# Substitutions in a nanobody against a NIL domain-containing protein

The target is a NIL domain-containing protein from Actinomycetes.

Target sequence: MVRCRPDGVFPERMAPTRYELTLRGPISHTLLDVIRTRFDHVSTPGADGTVLVVENVDQASVRALLTLLWDTGHDVLAFEETP

Starting nanobody, numbered sequentially along its chain: EVQLVESGGGLVQPGRSLTLSCAASGFTISNYLLGWYRQAPGKQRELVAAIIKSEPFYADSVKGRFTISRDNAKNSIYLQMNSLRPEDTALYYCARSEGSSGYGPLDYWGQGTQVTVSS

Predicted complex (target, then binder):
Amino acid sequence: MVRCRPDGVFPERMAPTRYELTLRGPISHTLLDVIRTRFDHVSTPGADGTVLVVENVDQASVRALLTLLWDTGHDVLAFEETP
Amino acid sequence: EVQLVESGGGLVQPGRSLTLSCAASGFTISNYLLGWYRQAPGKQRELVAAIIKSEPFYADSVKGRFTISRDNAKNSIYLQMNSLRPEDTALYYCARSEGSSGYGPLDYWGQGTQVTVSS
């Protein structure tokens, strides 16, 4: 008998994952320094600093990051969980 | 004219405390990311602490020993430094980041105040 558990209710909330955030303008260097005090896996791929990638974070931590970006006047144009 | 003026540095023995002050003029601090950076001889400048609204952020090397605070009525931020170590010896700068349209490093700096921790 194949045993299936429909535990899909929690997949994104139970596991750390990777998020990609696209900003209207480049992230400030000071804010990157601040983010790195709370997040261990942060990168800014590309040439102009408008994309912020965080890894090994849960959804609550990403909400805190978004709040930090908004409180410092950064506009988030896109937010995507990526594999 | 935007100015940031640090004060309170000095020579102290290990294990002692100092309070740094940063008086801001030419802008209202309440809506800016403000912080303390330090630069030791031969090292790159590093973030020590920052404050956004009422939420503080600390480098790992100072957590539990240093406290940043903000007094909006005095348009100032402070850094209380307890349990000082020789490794805390540096020039300490108060700094403000640019707002939502800004990027790159800090857009305004103070002159710095020297902290020397030595026997």

All structures and binding effects described here are computed, not measured.

## Round 1

Does G104T/P105G make this binder stickier to the target?

Prediction: Yes, stickier, and this variant becomes the template for further substitutions. In the binder's CDR3 loop, Pro105 only grazes target His29, whereas Gly105 runs lightly along Pro26 through His29. Position 104 shifts from target Ile27 and Ser28 to Pro26, and binder Ser100 gains contact with target His74. A more flexible loop may fit better, though neither substitution is tested alone.

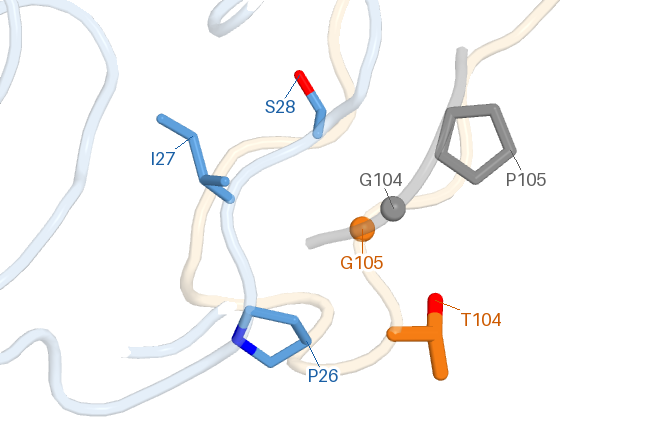
G104T/P105G beside target Pro26, Ile27 and Ser28, with old side chains gray, new ones orange and target residues blue. Each close-up shows one of several predicted models, with close polar atoms joined by dashes; the discussion ignores those that don't recur across predictions.

## Round 2

Does the F57Y/D107N variant enhance binding to the target?

Prediction: No, it reduces binding. In CDR2, Tyr57 keeps the phenylalanine's contacts with target Val34, Arg38 and Leu68. In CDR3, however, Asn107 loses the aspartate's hydrogen bond to target Thr30, and binder Ser97 loses its bond to target Ser28. A neutral amide may hold these hydroxyls less well than a carboxylate, although the tyrosine could share the blame.

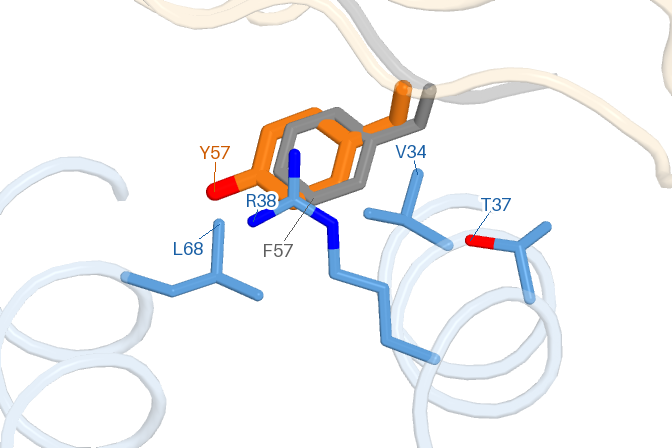
F57Y with target Val34, Thr37, Arg38 and Leu68.

## Round 3

With F57I/Y103M, does the binder become less sticky toward the target?

Prediction: Yes, far less sticky. Ile57 trades target Leu68 for Thr37, and the backbone of binder Pro56 loses its hydrogen bond to target Arg38, while binder Ile52 picks up Leu68. Met103, like the tyrosine, only skims the target around Pro26. A branched side chain may be a poor replacement for the flat ring at 57.

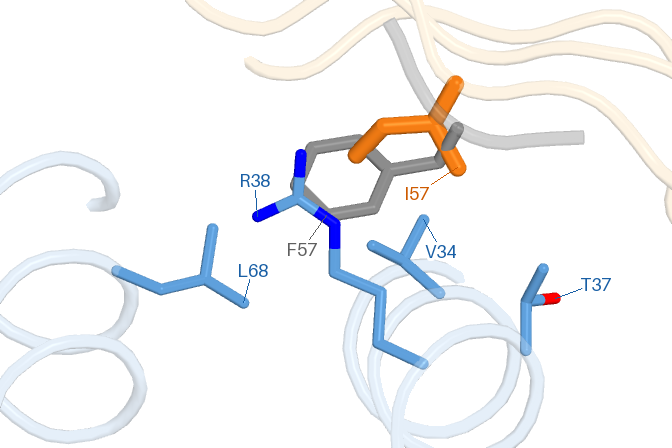
F57I with target Val34, Thr37, Arg38 and Leu68.

## Round 4

Is binding impaired by F57W/S100Y?

Prediction: Yes, severely. In the template, binder Phe57 rests on a target helix, while Ser100 hydrogen-bonds to the backbone of target Gly73 and lies against His74. The variant cannot be placed reliably, so its contacts are unknown. Both new side chains are larger, and either might crowd the interface.

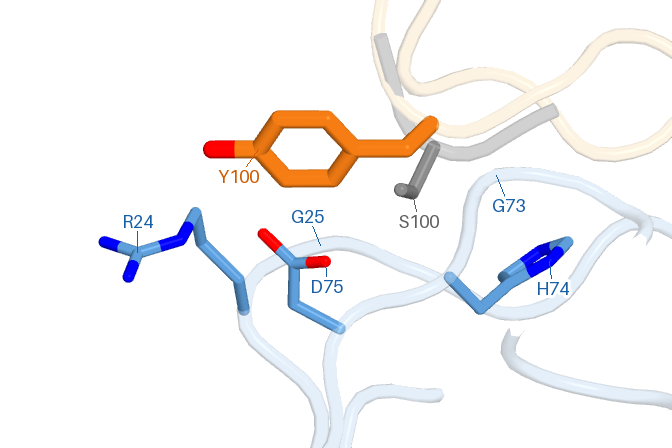
S100Y near target Arg24, Gly73 and His74.

## Round 5

Where does E98G stand relative to the template in binding the target?

Prediction: About level, so the template stays. Glu98 in CDR3 has no lasting contact with the target. Gly98 brushes target Thr72, while binder Ile52 loses its contact with that residue. The glutamate side chain appears dispensable here.

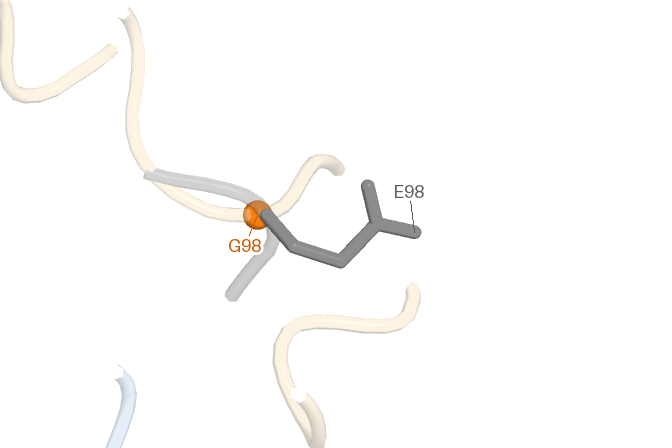
E98G, with no target residue near enough to show.

## Round 6

Does F57L make the binder stickier?

Prediction: No, less sticky. Leu57 keeps target Arg38 and gains Thr37, but gives up Val34 and Leu68. Binder Ile52 shifts from target Thr72 to Leu68. This single substitution suggests that hydrophobicity alone is insufficient: the phenyl ring spans a patch that leucine does not cover.

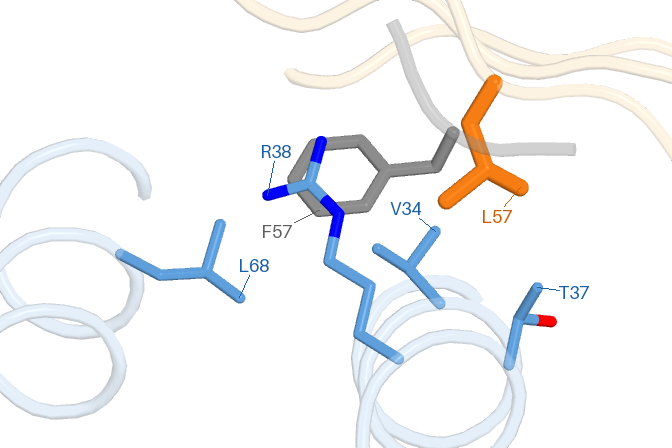
F57L with target Val34, Thr37, Arg38 and Leu68.

## Round 7

Does the Y58L variant enhance binding?

Prediction: No, it greatly reduces binding. Either residue at this CDR2 position only grazes target Thr37. The losses lie elsewhere, as binder Leu33 leaves target Thr30 and Leu31, and binder Tyr37 also leaves Thr30. Tyr58 may therefore support the shape of the binding face.

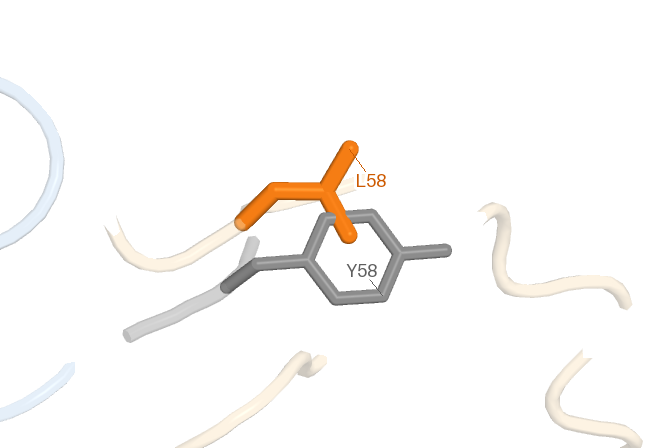
Y58L, with no target residue near enough to show.

## Round 8

With N31R/A50Y, does the binder become less sticky?

Prediction: Yes, much less sticky. Arg31 in CDR1 remains peripheral, near target Asp71. In CDR2, Tyr50 presses on target Val34, which alanine scarcely reaches. Despite gains elsewhere, binder Leu33 loses target Thr30 and Leu31, and binder Leu47 loses target Asp33. The bulky ring may displace its neighbors, but its effect cannot be separated from the arginine's.

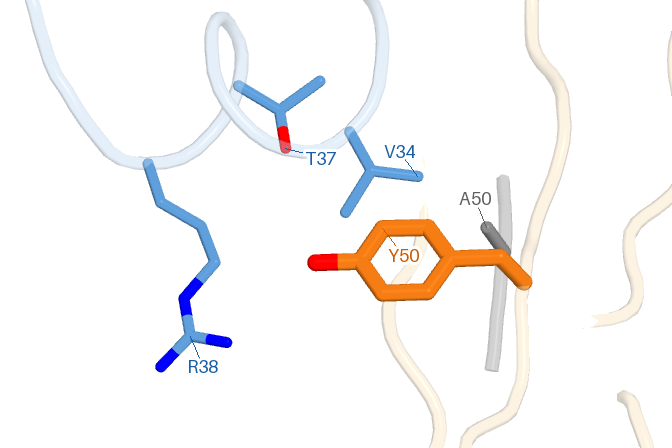
A50Y with target Val34, Thr37 and Arg38.

## Round 9

Is binding impaired by A50M/S100G?

Prediction: Not at all; it is enhanced, and both substitutions join the template. Met50 makes fuller contact with target Val34 than alanine does. Gly100 gives up the serine's packing against target His74 but bonds to Gly73, backbone to backbone. Binder Ser97 and Trp109 gain contacts with target Thr30, while binder Leu33 loses Thr30 and Leu47 loses Val34. A flexible, nonpolar methionine plausibly suits the valine, though the credit belongs to the pair.

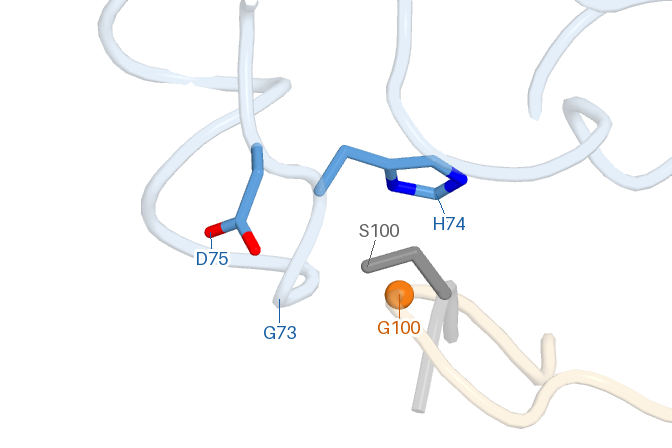
S100G beside target Gly73, His74 and Asp75.

## Round 10

Where does E98D/D107L stand relative to the template?

Prediction: Far behind. Binder Glu98 touches the target only lightly, but Asp107 both hydrogen-bonds to target Thr30 and rests against it. The variant yields no trustworthy bound structure. Leucine's side chain cannot form that bond, making it the likelier culprit, although Asp98 may contribute.

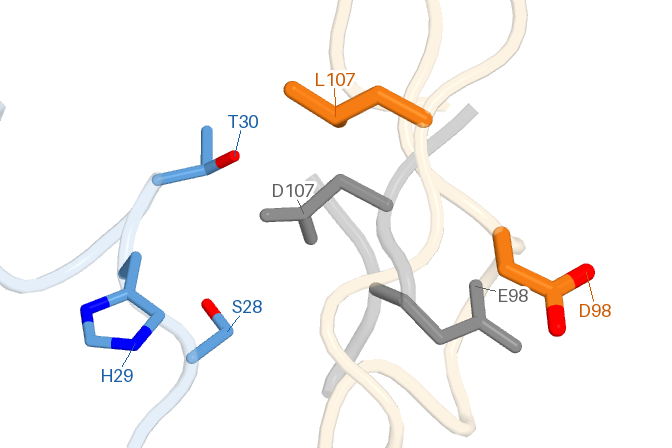
E98D/D107L with target Ser28, His29 and Thr30.

## Round 11

Does G99S make the binder stickier to the target?

Prediction: No, far less sticky. Ser99 in CDR3 sits more firmly against target Thr72 than glycine does, but binder Ser97 loses its hydrogen bonds to target Ser28 and Thr30, and binder Leu33 loses target Val34. Even a small side chain here may shift the loop off its polar anchors.

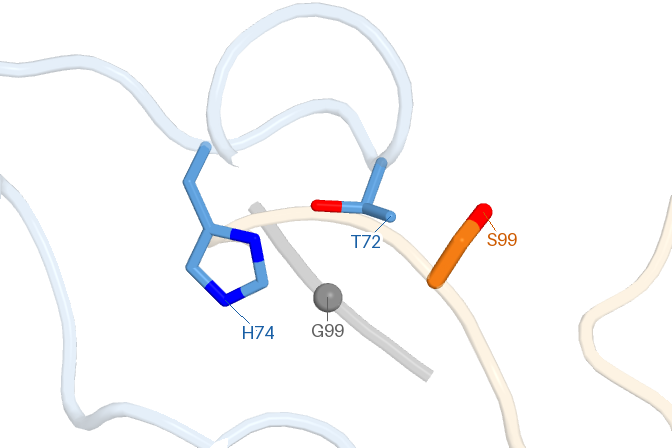
G99S beside target Thr72 and His74.

## Round 12

Does the K53R/G99L variant enhance binding?

Prediction: No, it sharply reduces binding. Arg53 preserves the lysine's salt bridge to target Asp71, and Leu99 settles against target Thr72. Meanwhile, binder Leu33, Tyr37 and Ile52 lose their packing with target Val34, Thr30 and Asp71, respectively. This fits a need for glycine at 99, without clearing the arginine.

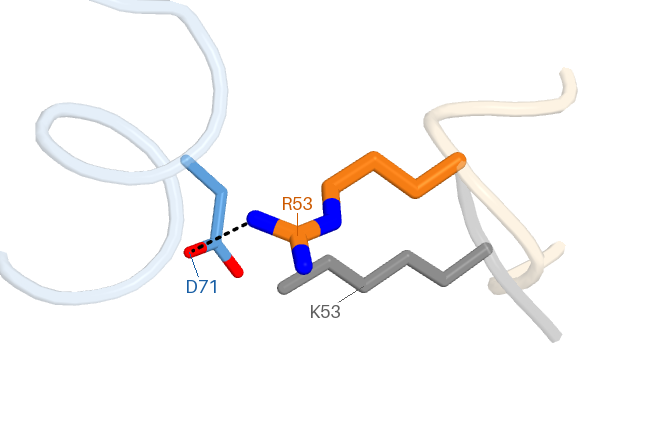
K53R beside target Asp71.

## Round 13

With G99Q/S101A, does the binder become less sticky?

Prediction: Yes, less sticky. Gln99 only skims target Asp71 and Thr72, while Ala101 exchanges the serine's faint contacts for a closer one with target Gly25. Binder Ser97 again loses its bonds to target Ser28 and Thr30. The resemblance to G99S points to position 99 as a possible cause.

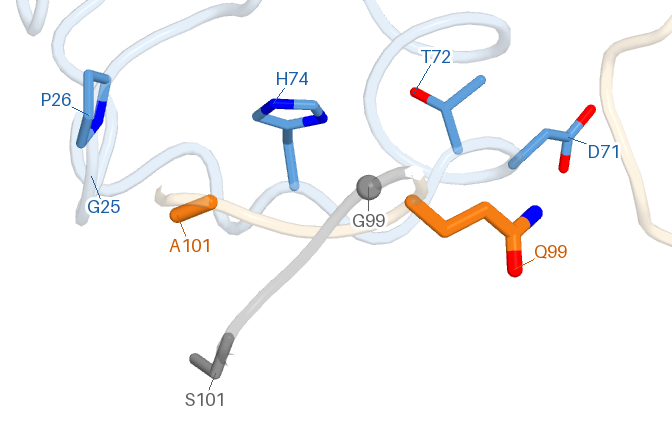
G99Q/S101A with target Gly25, Asp71 and Thr72.

## Round 14

Is binding impaired by M50L?

Prediction: Yes, greatly. Binder Met50 lies against target Val34, whereas the leucine variant has no dependable placement, leaving no new contacts to explain the result. The site may suit a slender, unbranched chain, which would also fit the poor showing of the Tyr50 variant.

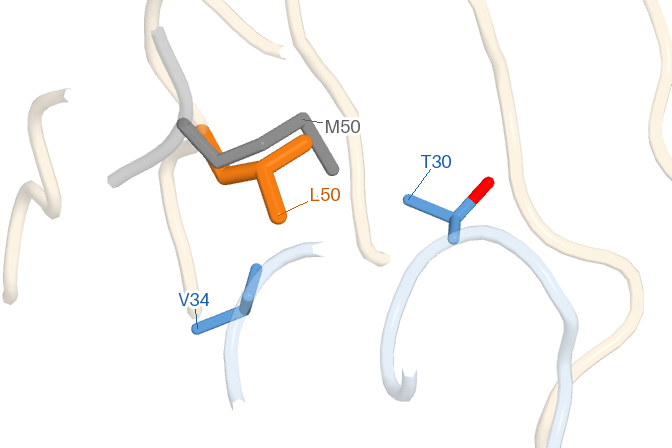
M50L with target Thr30 and Val34.

## Round 15

Where does I29L/S101T stand against the template?

Prediction: Far behind. Binder position 29, in CDR1, has no stable target contact before or after, and Thr101 loses the serine's light touches on target Arg24, Gly73 and Asp75. Binder Ser97 loses its bonds to target Ser28 and Thr30, and binder Leu33 leaves target Thr72. Either substitution might act indirectly by reshaping a loop.

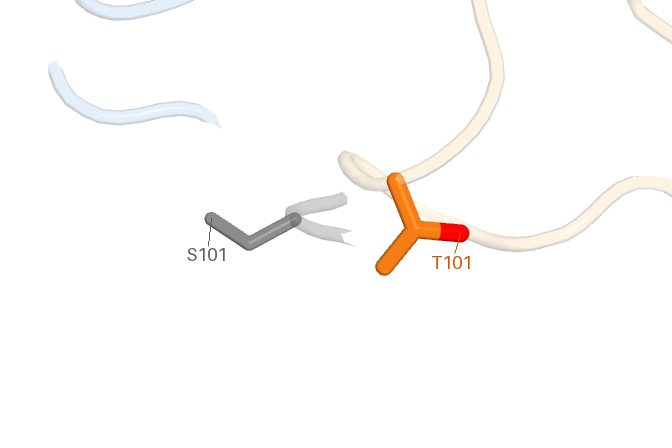
S101T, with no target residue near enough to show.

## Round 16

Does E98G make the current template stickier?

Prediction: Yes, stickier, and it is carried forward. Gly98 retains light contact with target Ser28 and His74 and adds a touch on Thr30, too little to explain the gain. The same substitution makes little difference in round 5, before A50M/S100G, so the value of extra flexibility may depend on the surrounding residues.

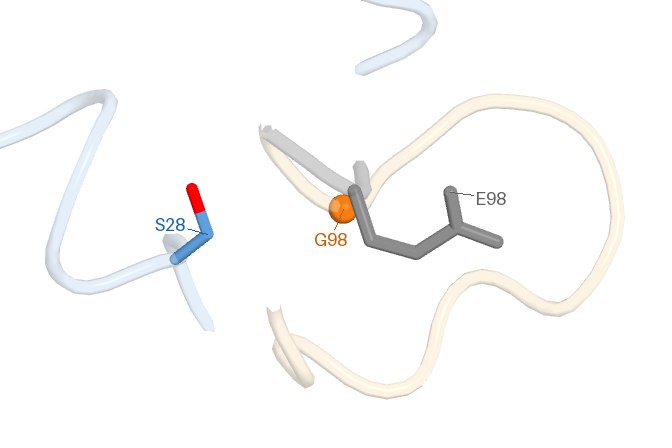
E98G beside target Ser28.

## Round 17

Does the G100S/G105P variant enhance binding?

Prediction: No, it greatly reduces binding. In the template, binder Gly100 brushes target Thr72 and Gly73, and Gly105 follows target Pro26 through His29. Restoring both starting residues leaves no credible bound arrangement. The loop may now rely on backbone angles that glycine allows, though the two reversions cannot be told apart.

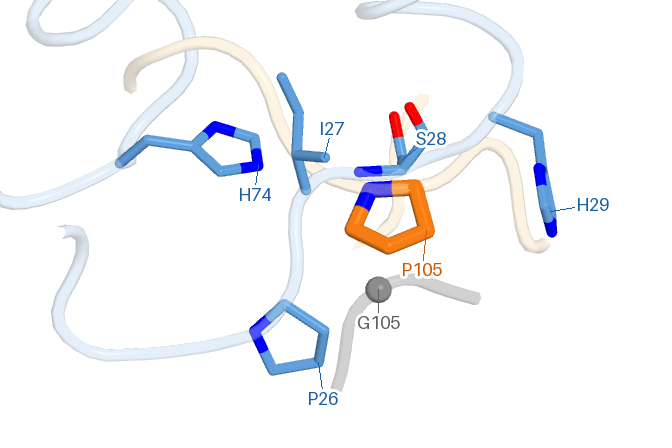
G105P with target Pro26, Ile27, Ser28 and His29.

## What the target wants from a binder

The best design comes from round 16 and carries A50M/E98G/S100G/G104T/P105G. It is predicted to bind far better than the starting nanobody, with moderate confidence in the modelled interface.

Final sequence: EVQLVESGGGLVQPGRSLTLSCAASGFTISNYLLGWYRQAPGKQRELVAMIIKSEPFYADSVKGRFTISRDNAKNSIYLQMNSLRPEDTALYYCARSGGGSGYTGLDYWGQGTQVTVSS

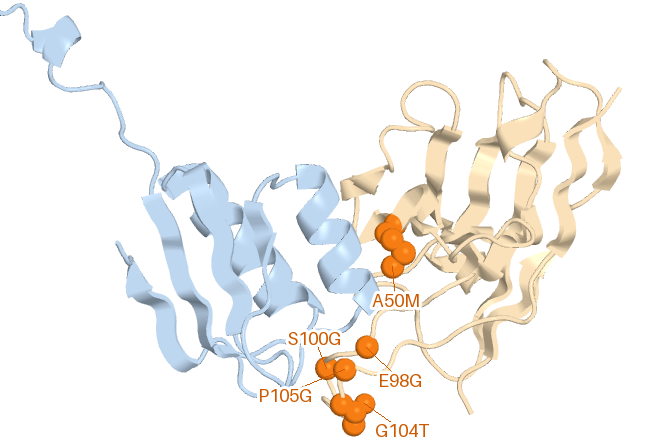
The final complex, with the target pale blue, the binder pale orange and side chains that differ from the start as orange spheres.

The predictions favor a nonpolar center over target Leu31, Val34 and Leu68, supplied by binder Leu33, a flexible methionine at 50 and a phenyl ring at 57. Binder Tyr37, Leu47, Ile52 and Trp109 extend this packing. Around it, they favor complementary charges, with binder Lys53 facing target Asp71 and binder Glu55 facing target Arg38. Hydrogen bonds complete the site: binder Ser97 and Asp107 to target Ser28 and Thr30, binder Tyr37 to target Asp33, and the binder's Pro56 backbone to target Arg38.

In CDR3, the predictions favor glycine at 98, 99, 100 and 105, though the evidence for the last two comes from paired substitutions. They disfavor leucine at 50, 57 or 58, side chains at 99, and the variants that replace Asp107. Above all, they warn against gaining a local contact at the expense of the surrounding packing and hydrogen bonds.